The binder covers an exposed β-strand edge of a bacterial acylphosphatase, along with part of the neighboring helix. All structures and effects on binding described here are computed, and however plausible, none has been measured.

Target sequence: MSRIMARVSGIVQGVGFRYFVIRKATAYGLRGYVRNCFDGDVEVEAEGDKLMLEQLIEDLGRGPICAKVKNVETEWFDDEKGYRTFTLET

Starting minibinder, 91 residues: MKQRTYYIPVEYKGLKYQVAVAYFKENGKPLMQVSVYAYNKDGSRTKVYESKPRDASKYYDKVRKDEGLPDKIVAKEVEKVIKKDAKKRLQ

A model of the two together, with the target as the first chain:
């Protein structure tokens, strides 16, 4: 089991990005959160199966139809924080 | 392990592509890897190219400071890939 912290920049707020992430993460059985950052980025922390985390990262690069993702920065960890669900944070 | 992936939209002959340039370190060595995705009509993507990782020591600090332009670094390689893929799709 692995964990990632991801930061997504571009035109990514106000375009349904957080709901896109929740749908994907929930479908993959991942746990964690997504939130909008004050600087316009979206932050995602997710934990679970490594292959599903890799798929989530690919989905972050695509985003929902109205998003224009400029970059995705990720960091991998070998531990889990113990999230129970995948939630929207503010 | 930290990675930063830049995404560059490209359109060629009515076809849409997304170029991904990933920067990361492996055993302290800065590397880059280029992928090209073609958009399908249903909005999904197909990965049509992925390079082997290669040395990025010339560019790594500039890209992290938003000073390096990854599209210029990979433009010739990406052009070849997209032209080849587009020829197949437009037959």
């Amino acid at each position: 089991m692995s964990r990632i912290m991801a930061r997504v920049s571009g035109i990514v707020q106000g375009v349904g990005f957080r709901y896109f992430v929740i749908r994907k993460a929930t479908a993959y059985g991942l746990r964690g959160y997504v939130r909008n950052c004050f600087d316009g980025d979206v932050e995602v922390e997710a934990e679970g199966d490594k292959l599903m985390l890799e798929q989530l990262i690919e989905d972050l690069g695509r985003g929902p139809i109205c998003a224009k993702v400029k970059n995705v920065e990720t960091e991998w960890f070998d531990d889990e924080k113990g999230y129970r669900t995948f939630t929207l944070e503010t | 392990m930290k990675q930063r992936t830049y995404y560059i939209p490209v359109e060629y002959k009515g076809l849409k592509y997304q170029v991904a340039v990933a920067y990361f370190k492996e055993n302290g060595k800065p590397l880059m890897q280029v992928s090209v995705y073609a958009y399908n009509k249903d909005g999904s993507r197909t990965k049509v190219y992925e390079s082997k990782p290669r040395d990025a020591s010339k560019y790594y600090d500039k890209v992290r400071k938003d000073e390096g332009l990854p599209d210029k670094i990979v433009a010739k390689e990406v052009e070849k890939v997209i032209k080849k893929d587009a020829k197949k799709r437009l037959q």

Binder residues M1, Q3, T5 and Y7 form backbone hydrogen bonds with target W76, T74, V72 and K70, respectively, extending the target's sheet. Binder Q18, R45 and K47 meet the target helix around E58, G61 and R62. Each trial mutates the baseline, the best design so far.

## Trial 1: Y7R

The mutation is Y to R at position 7, where the tyrosine rests against target G61, V69 and V72. The modelled interaction gets much weaker, and the binder cannot be placed reliably. A charged side chain probably suits this nonpolar patch poorly.

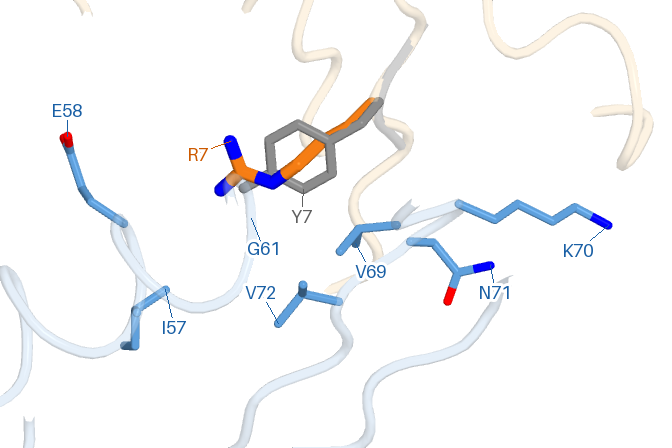
Y7R overlaid on the baseline pose, with the old side chain gray, the new one orange and target residues, including G61, V69 and V72, blue. Only one of the repeated predictions is pictured each time, with dashes for its possible hydrogen bonds; the text counts only contacts that most of the models share.

## Trial 2: Y7G and R45E

Y to G at position 7 removes the same ring, while R to E at position 45 replaces an arginine touching target R62 and the E58 backbone. The pair comes out far behind in the prediction, with no dependable pose. Either emptying the patch or putting an acid near target E58 could be responsible.

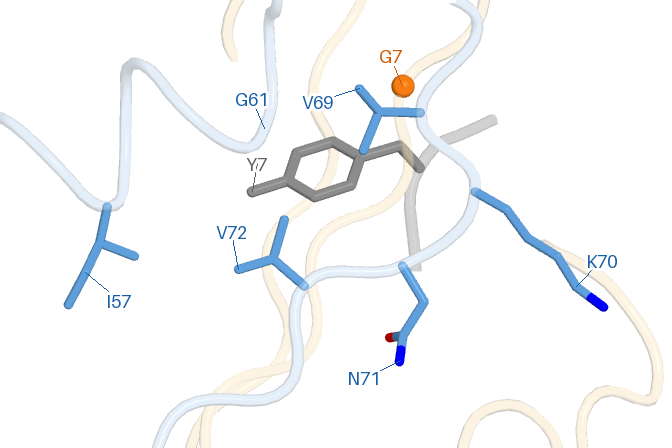
Y7G beside target G61, V69 and V72.

## Trial 3: Q3Y and R64N

Q to Y at position 3, the backbone partner of target T74, accompanies R to N at position 64, which has no lasting target contact. Predicted binding is essentially unchanged, and neither mutation is kept. Binder Y3 retains the backbone bond and leans on target W76, without evident gain.

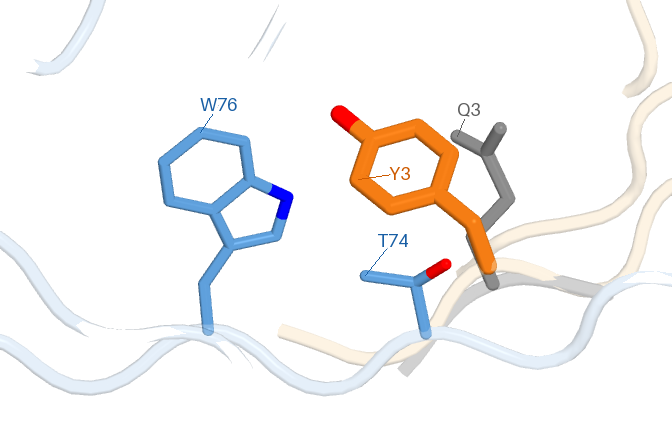
Q3Y with target T74 and W76.

## Trial 4: M1R and Q3K

M to R at position 1 and Q to K at position 3 alter the backbone partners of target W76 and T74. The predicted effect is positive, and both enter the baseline. The backbone bonds persist, while binder R1 adds packing against target W76 and a salt bridge to D78. These may explain the gain, though neither mutation is tested alone.

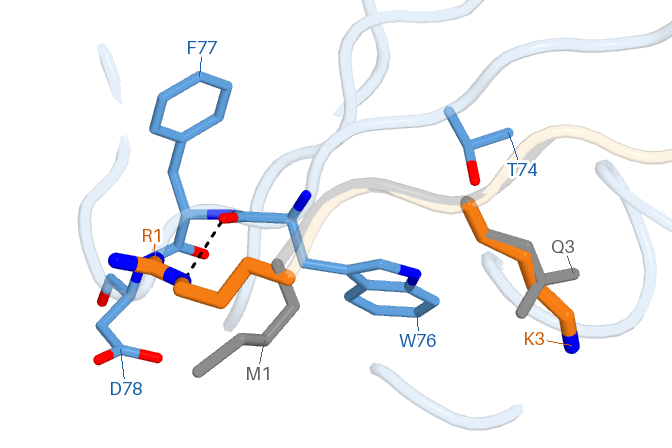
M1R and Q3K near target T74, W76 and D78.

## Trial 5: K2H

K to H at position 2 replaces a lysine lying against target E75. The modelled interaction holds about level, so the baseline stands. Binder H2 touches and hydrogen-bonds to target E73, and binder R1 gains a backbone hydrogen bond to target E75, apparently an even trade.

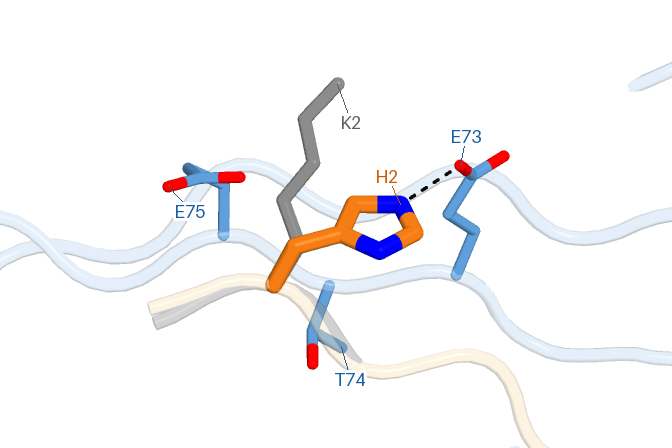
K2H alongside target E73 and E75.

## Trial 6: K2P and T5S

K to P at position 2, next to target E75, comes with T to S at position 5, the backbone partner of target V72. Together they are predicted to diminish binding sharply, and no trustworthy pose emerges. Proline may distort the pairing strand, and serine favors strands less than threonine does.

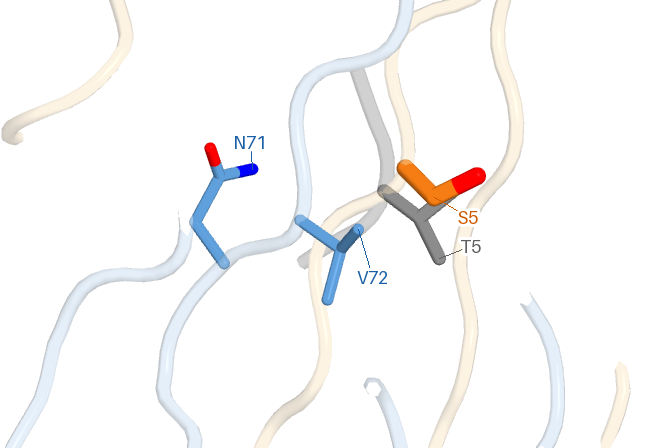
T5S opposite target N71 and V72.

## Trial 7: E67L and L69F

E to L at position 67 and L to F at position 69 change binder residues without persistent target contacts. The variant comes out behind in the prediction. Neither new residue engages the target, so the contacts leave this unexplained.

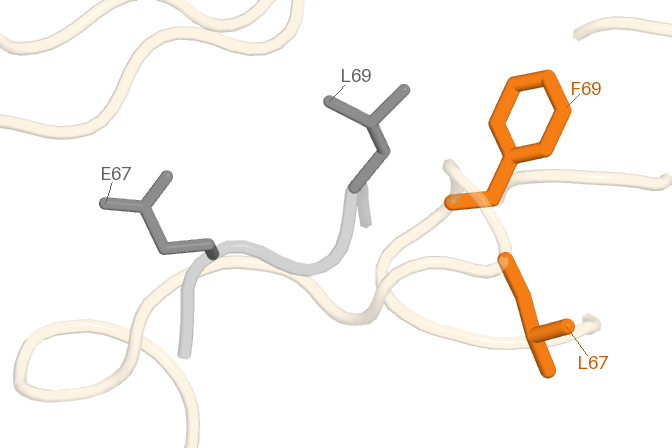
E67L and L69F, with the old binder overlaid on the new pose and no target residue near enough to draw.

## Trial 8: K2G and R4H

K to G at position 2 and R to H at position 4 replace side chains resting on target E75 and E73. The predicted effect is strongly negative, and the binder's placement becomes uncertain. Glycine may loosen the strand, but its effect cannot be separated from the histidine's.

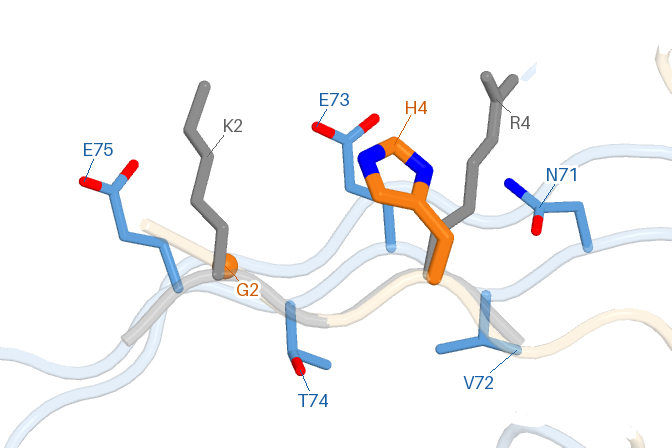
K2G and R4H along target N71 to E75.

## Trial 9: R1L and E67R

R to L at position 1 replaces the arginine contacting target W76 and D78, and E to R at position 67 reverses a charge with no steady target partner. Modelled binding becomes far weaker, leaving no reliable pose. Lost arginine contacts, or added positive charge toward target K70, might contribute.

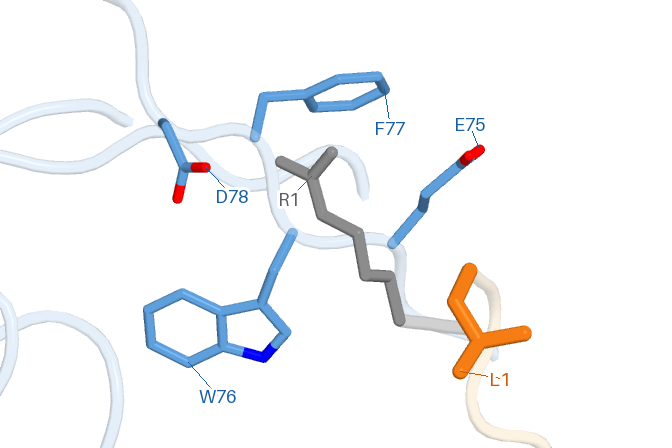
R1L overlaid on the baseline pose near target W76 and D78.

## Trial 10: Y37R

Y to R at position 37 changes a tyrosine that, in the baseline, hydrogen-bonds to target E58. The variant falls far behind in the prediction and cannot be positioned with confidence. Although arginine could pair with glutamate, the tyrosine's shape and hydroxyl seem to fit better here.

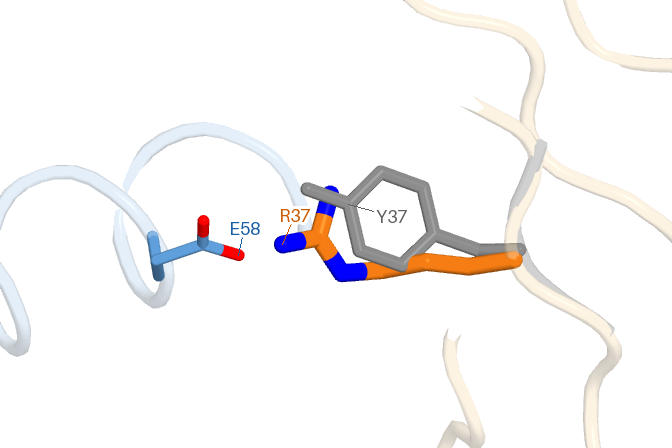
Y37R overlaid on the baseline pose beside target E58.

## Trial 11: R4S

R to S at position 4 shortens a side chain lying against target E73. This is predicted to boost binding greatly, and it joins the baseline. Binder S4 hydrogen-bonds to target N71, and binder T5 gains a backbone hydrogen bond to the same asparagine. A small polar residue probably lets the strands fit together better.

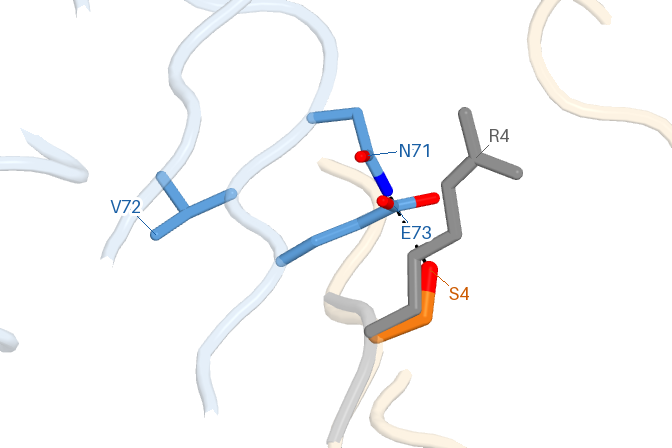
R4S with target N71, V72 and E73.

## Trial 12: K3N and S4Y

K to N at position 3, paired with target T74, joins S to Y at position 4, bonded to target N71. The modelled interaction weakens greatly. Binder N3 keeps the backbone bond, but Y4 exchanges its hydrogen bond for contact with target E73, and binder R45 loses a baseline salt bridge to target E58. Bulk at position 4 is a plausible cause.

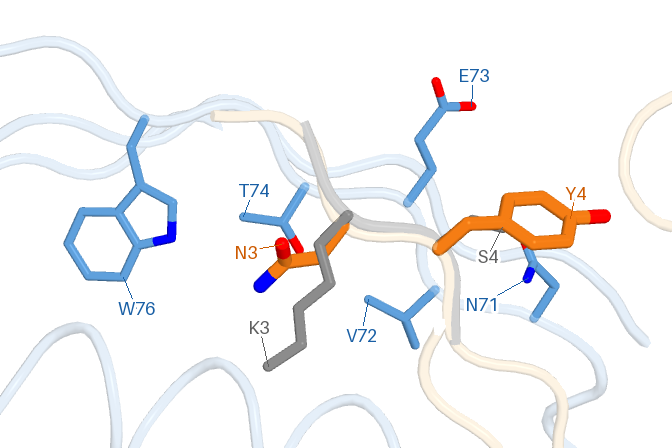
K3N and S4Y near target N71, E73 and T74.

## Trial 13: Q18F

Q to F at position 18 replaces an amide hydrogen-bonded to the backbone of target G61. The predicted effect is large and negative. The phenylalanine finds no stable partner, binder Y37 loses its hold on target E58, and binder R45 loses its salt bridge there while sitting near the like-charged target R62. The glutamine may steady the whole helix contact.

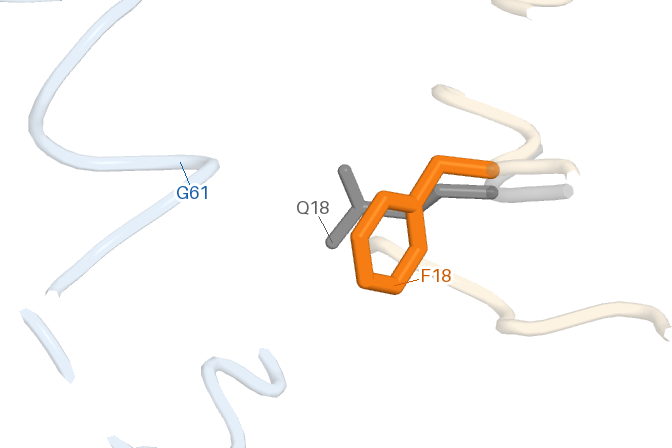
Q18F beside target G61.

## Trial 14: K3H and Y37F

K to H at position 3, opposite target T74, accompanies Y to F at position 37, which touches and hydrogen-bonds to target E58. The pair is predicted to diminish binding. Binder H3 preserves the backbone bond, but F37 disengages and R45 loses its salt bridge to target E58. The missing hydroxyl is the likelier cause, though it is not isolated.

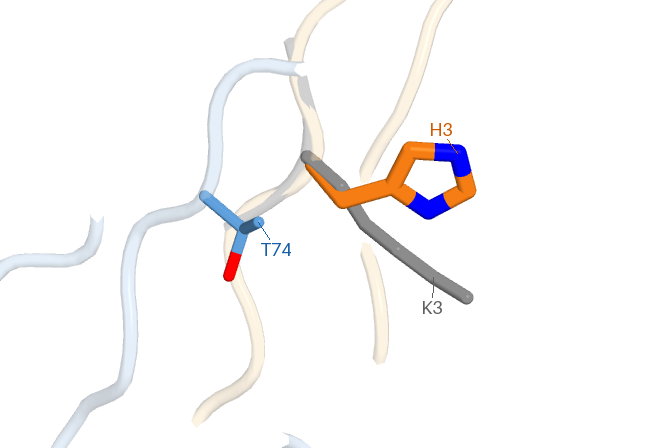
K3H opposite target T74.

## Trial 15: R1S and Y7V

R to S at position 1 removes an arginine lying on target W76 and near the like-charged K50. Y to V at position 7 shrinks the side chain covering target G61, V69, K70 and V72. In the prediction, this variant comes out far behind. Both backbone bonds survive, but of that packing only the contact with target V69 remains, and binder Y37 and K47 lose bonds to target E58. Backbone pairing alone appears insufficient.

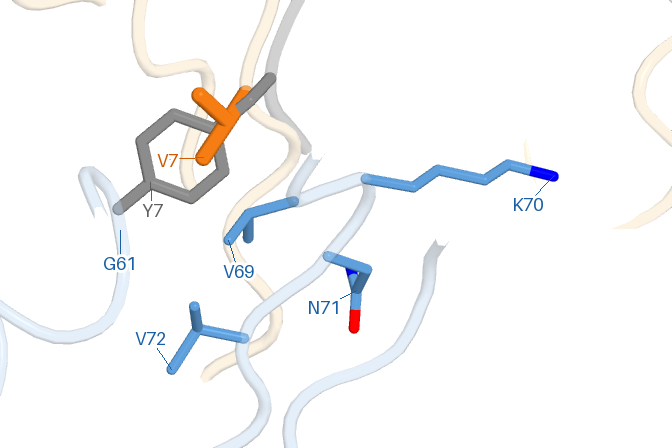
Y7V among target G61, V69, K70 and V72.

## Trial 16: V10K and K52E

V to K at position 10 and K to E at position 52 alter residues with no sustained target contact. The modelled interaction gets much stronger, and both are kept. Neither new residue steadily touches the target, while binder Y37 loses its packing on target E58 and binder K47 its salt bridge there. The contacts do not account for the gain.

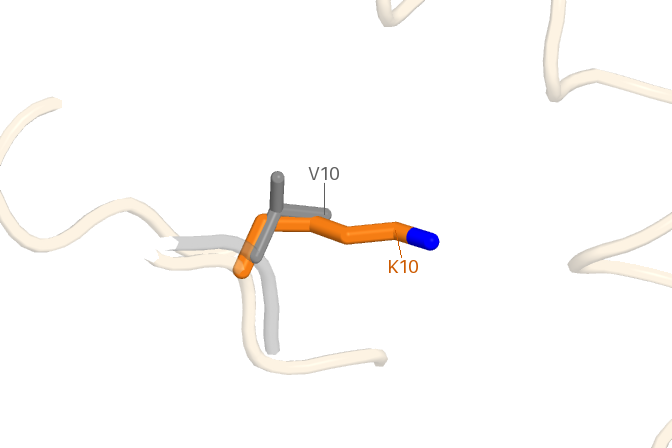
V10K, with no target residue close enough to draw.

## What the predictions favor

The best design carries M1R, Q3K, R4S, V10K and K52E, and comes out far ahead of the start, with a confidently predicted interface.

Final sequence: RKKSTYYIPKEYKGLKYQVAVAYFKENGKPLMQVSVYAYNKDGSRTKVYESEPRDASKYYDKVRKDEGLPDKIVAKEVEKVIKKDAKKRLQ

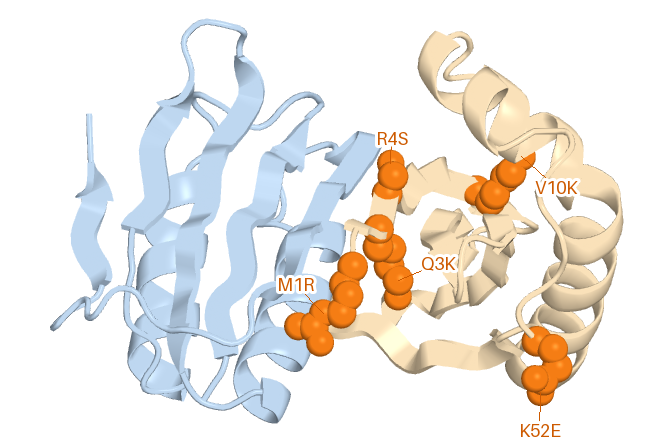
The final complex, with the target pale blue, the binder pale orange and side chains that differ from the start as orange spheres.

The predictions favor a binder strand whose positions 1, 3, 5 and 7 pair with the target backbone from W76 to K70. Position 7 does best with tyrosine spanning the nonpolar patch between strand and helix, and position 4 with a small serine bonding to target N71. Arginine at position 1 lies on target W76 and appears useful, although it is only tested alongside other mutations. Position 3 keeps its backbone bond with varied side chains.

At the helix, the models prefer specific polar partners: binder Q18 for the target G61 backbone, and binder Y37 and R45 for target E58. Binder K10 and E52 are favored as a pair, for unclear reasons. The predictions argue against charge or small residues at position 7, bulk at 4, phenylalanine at 18 and replacing the tyrosine at 37, and probably also against proline or glycine in the pairing strand.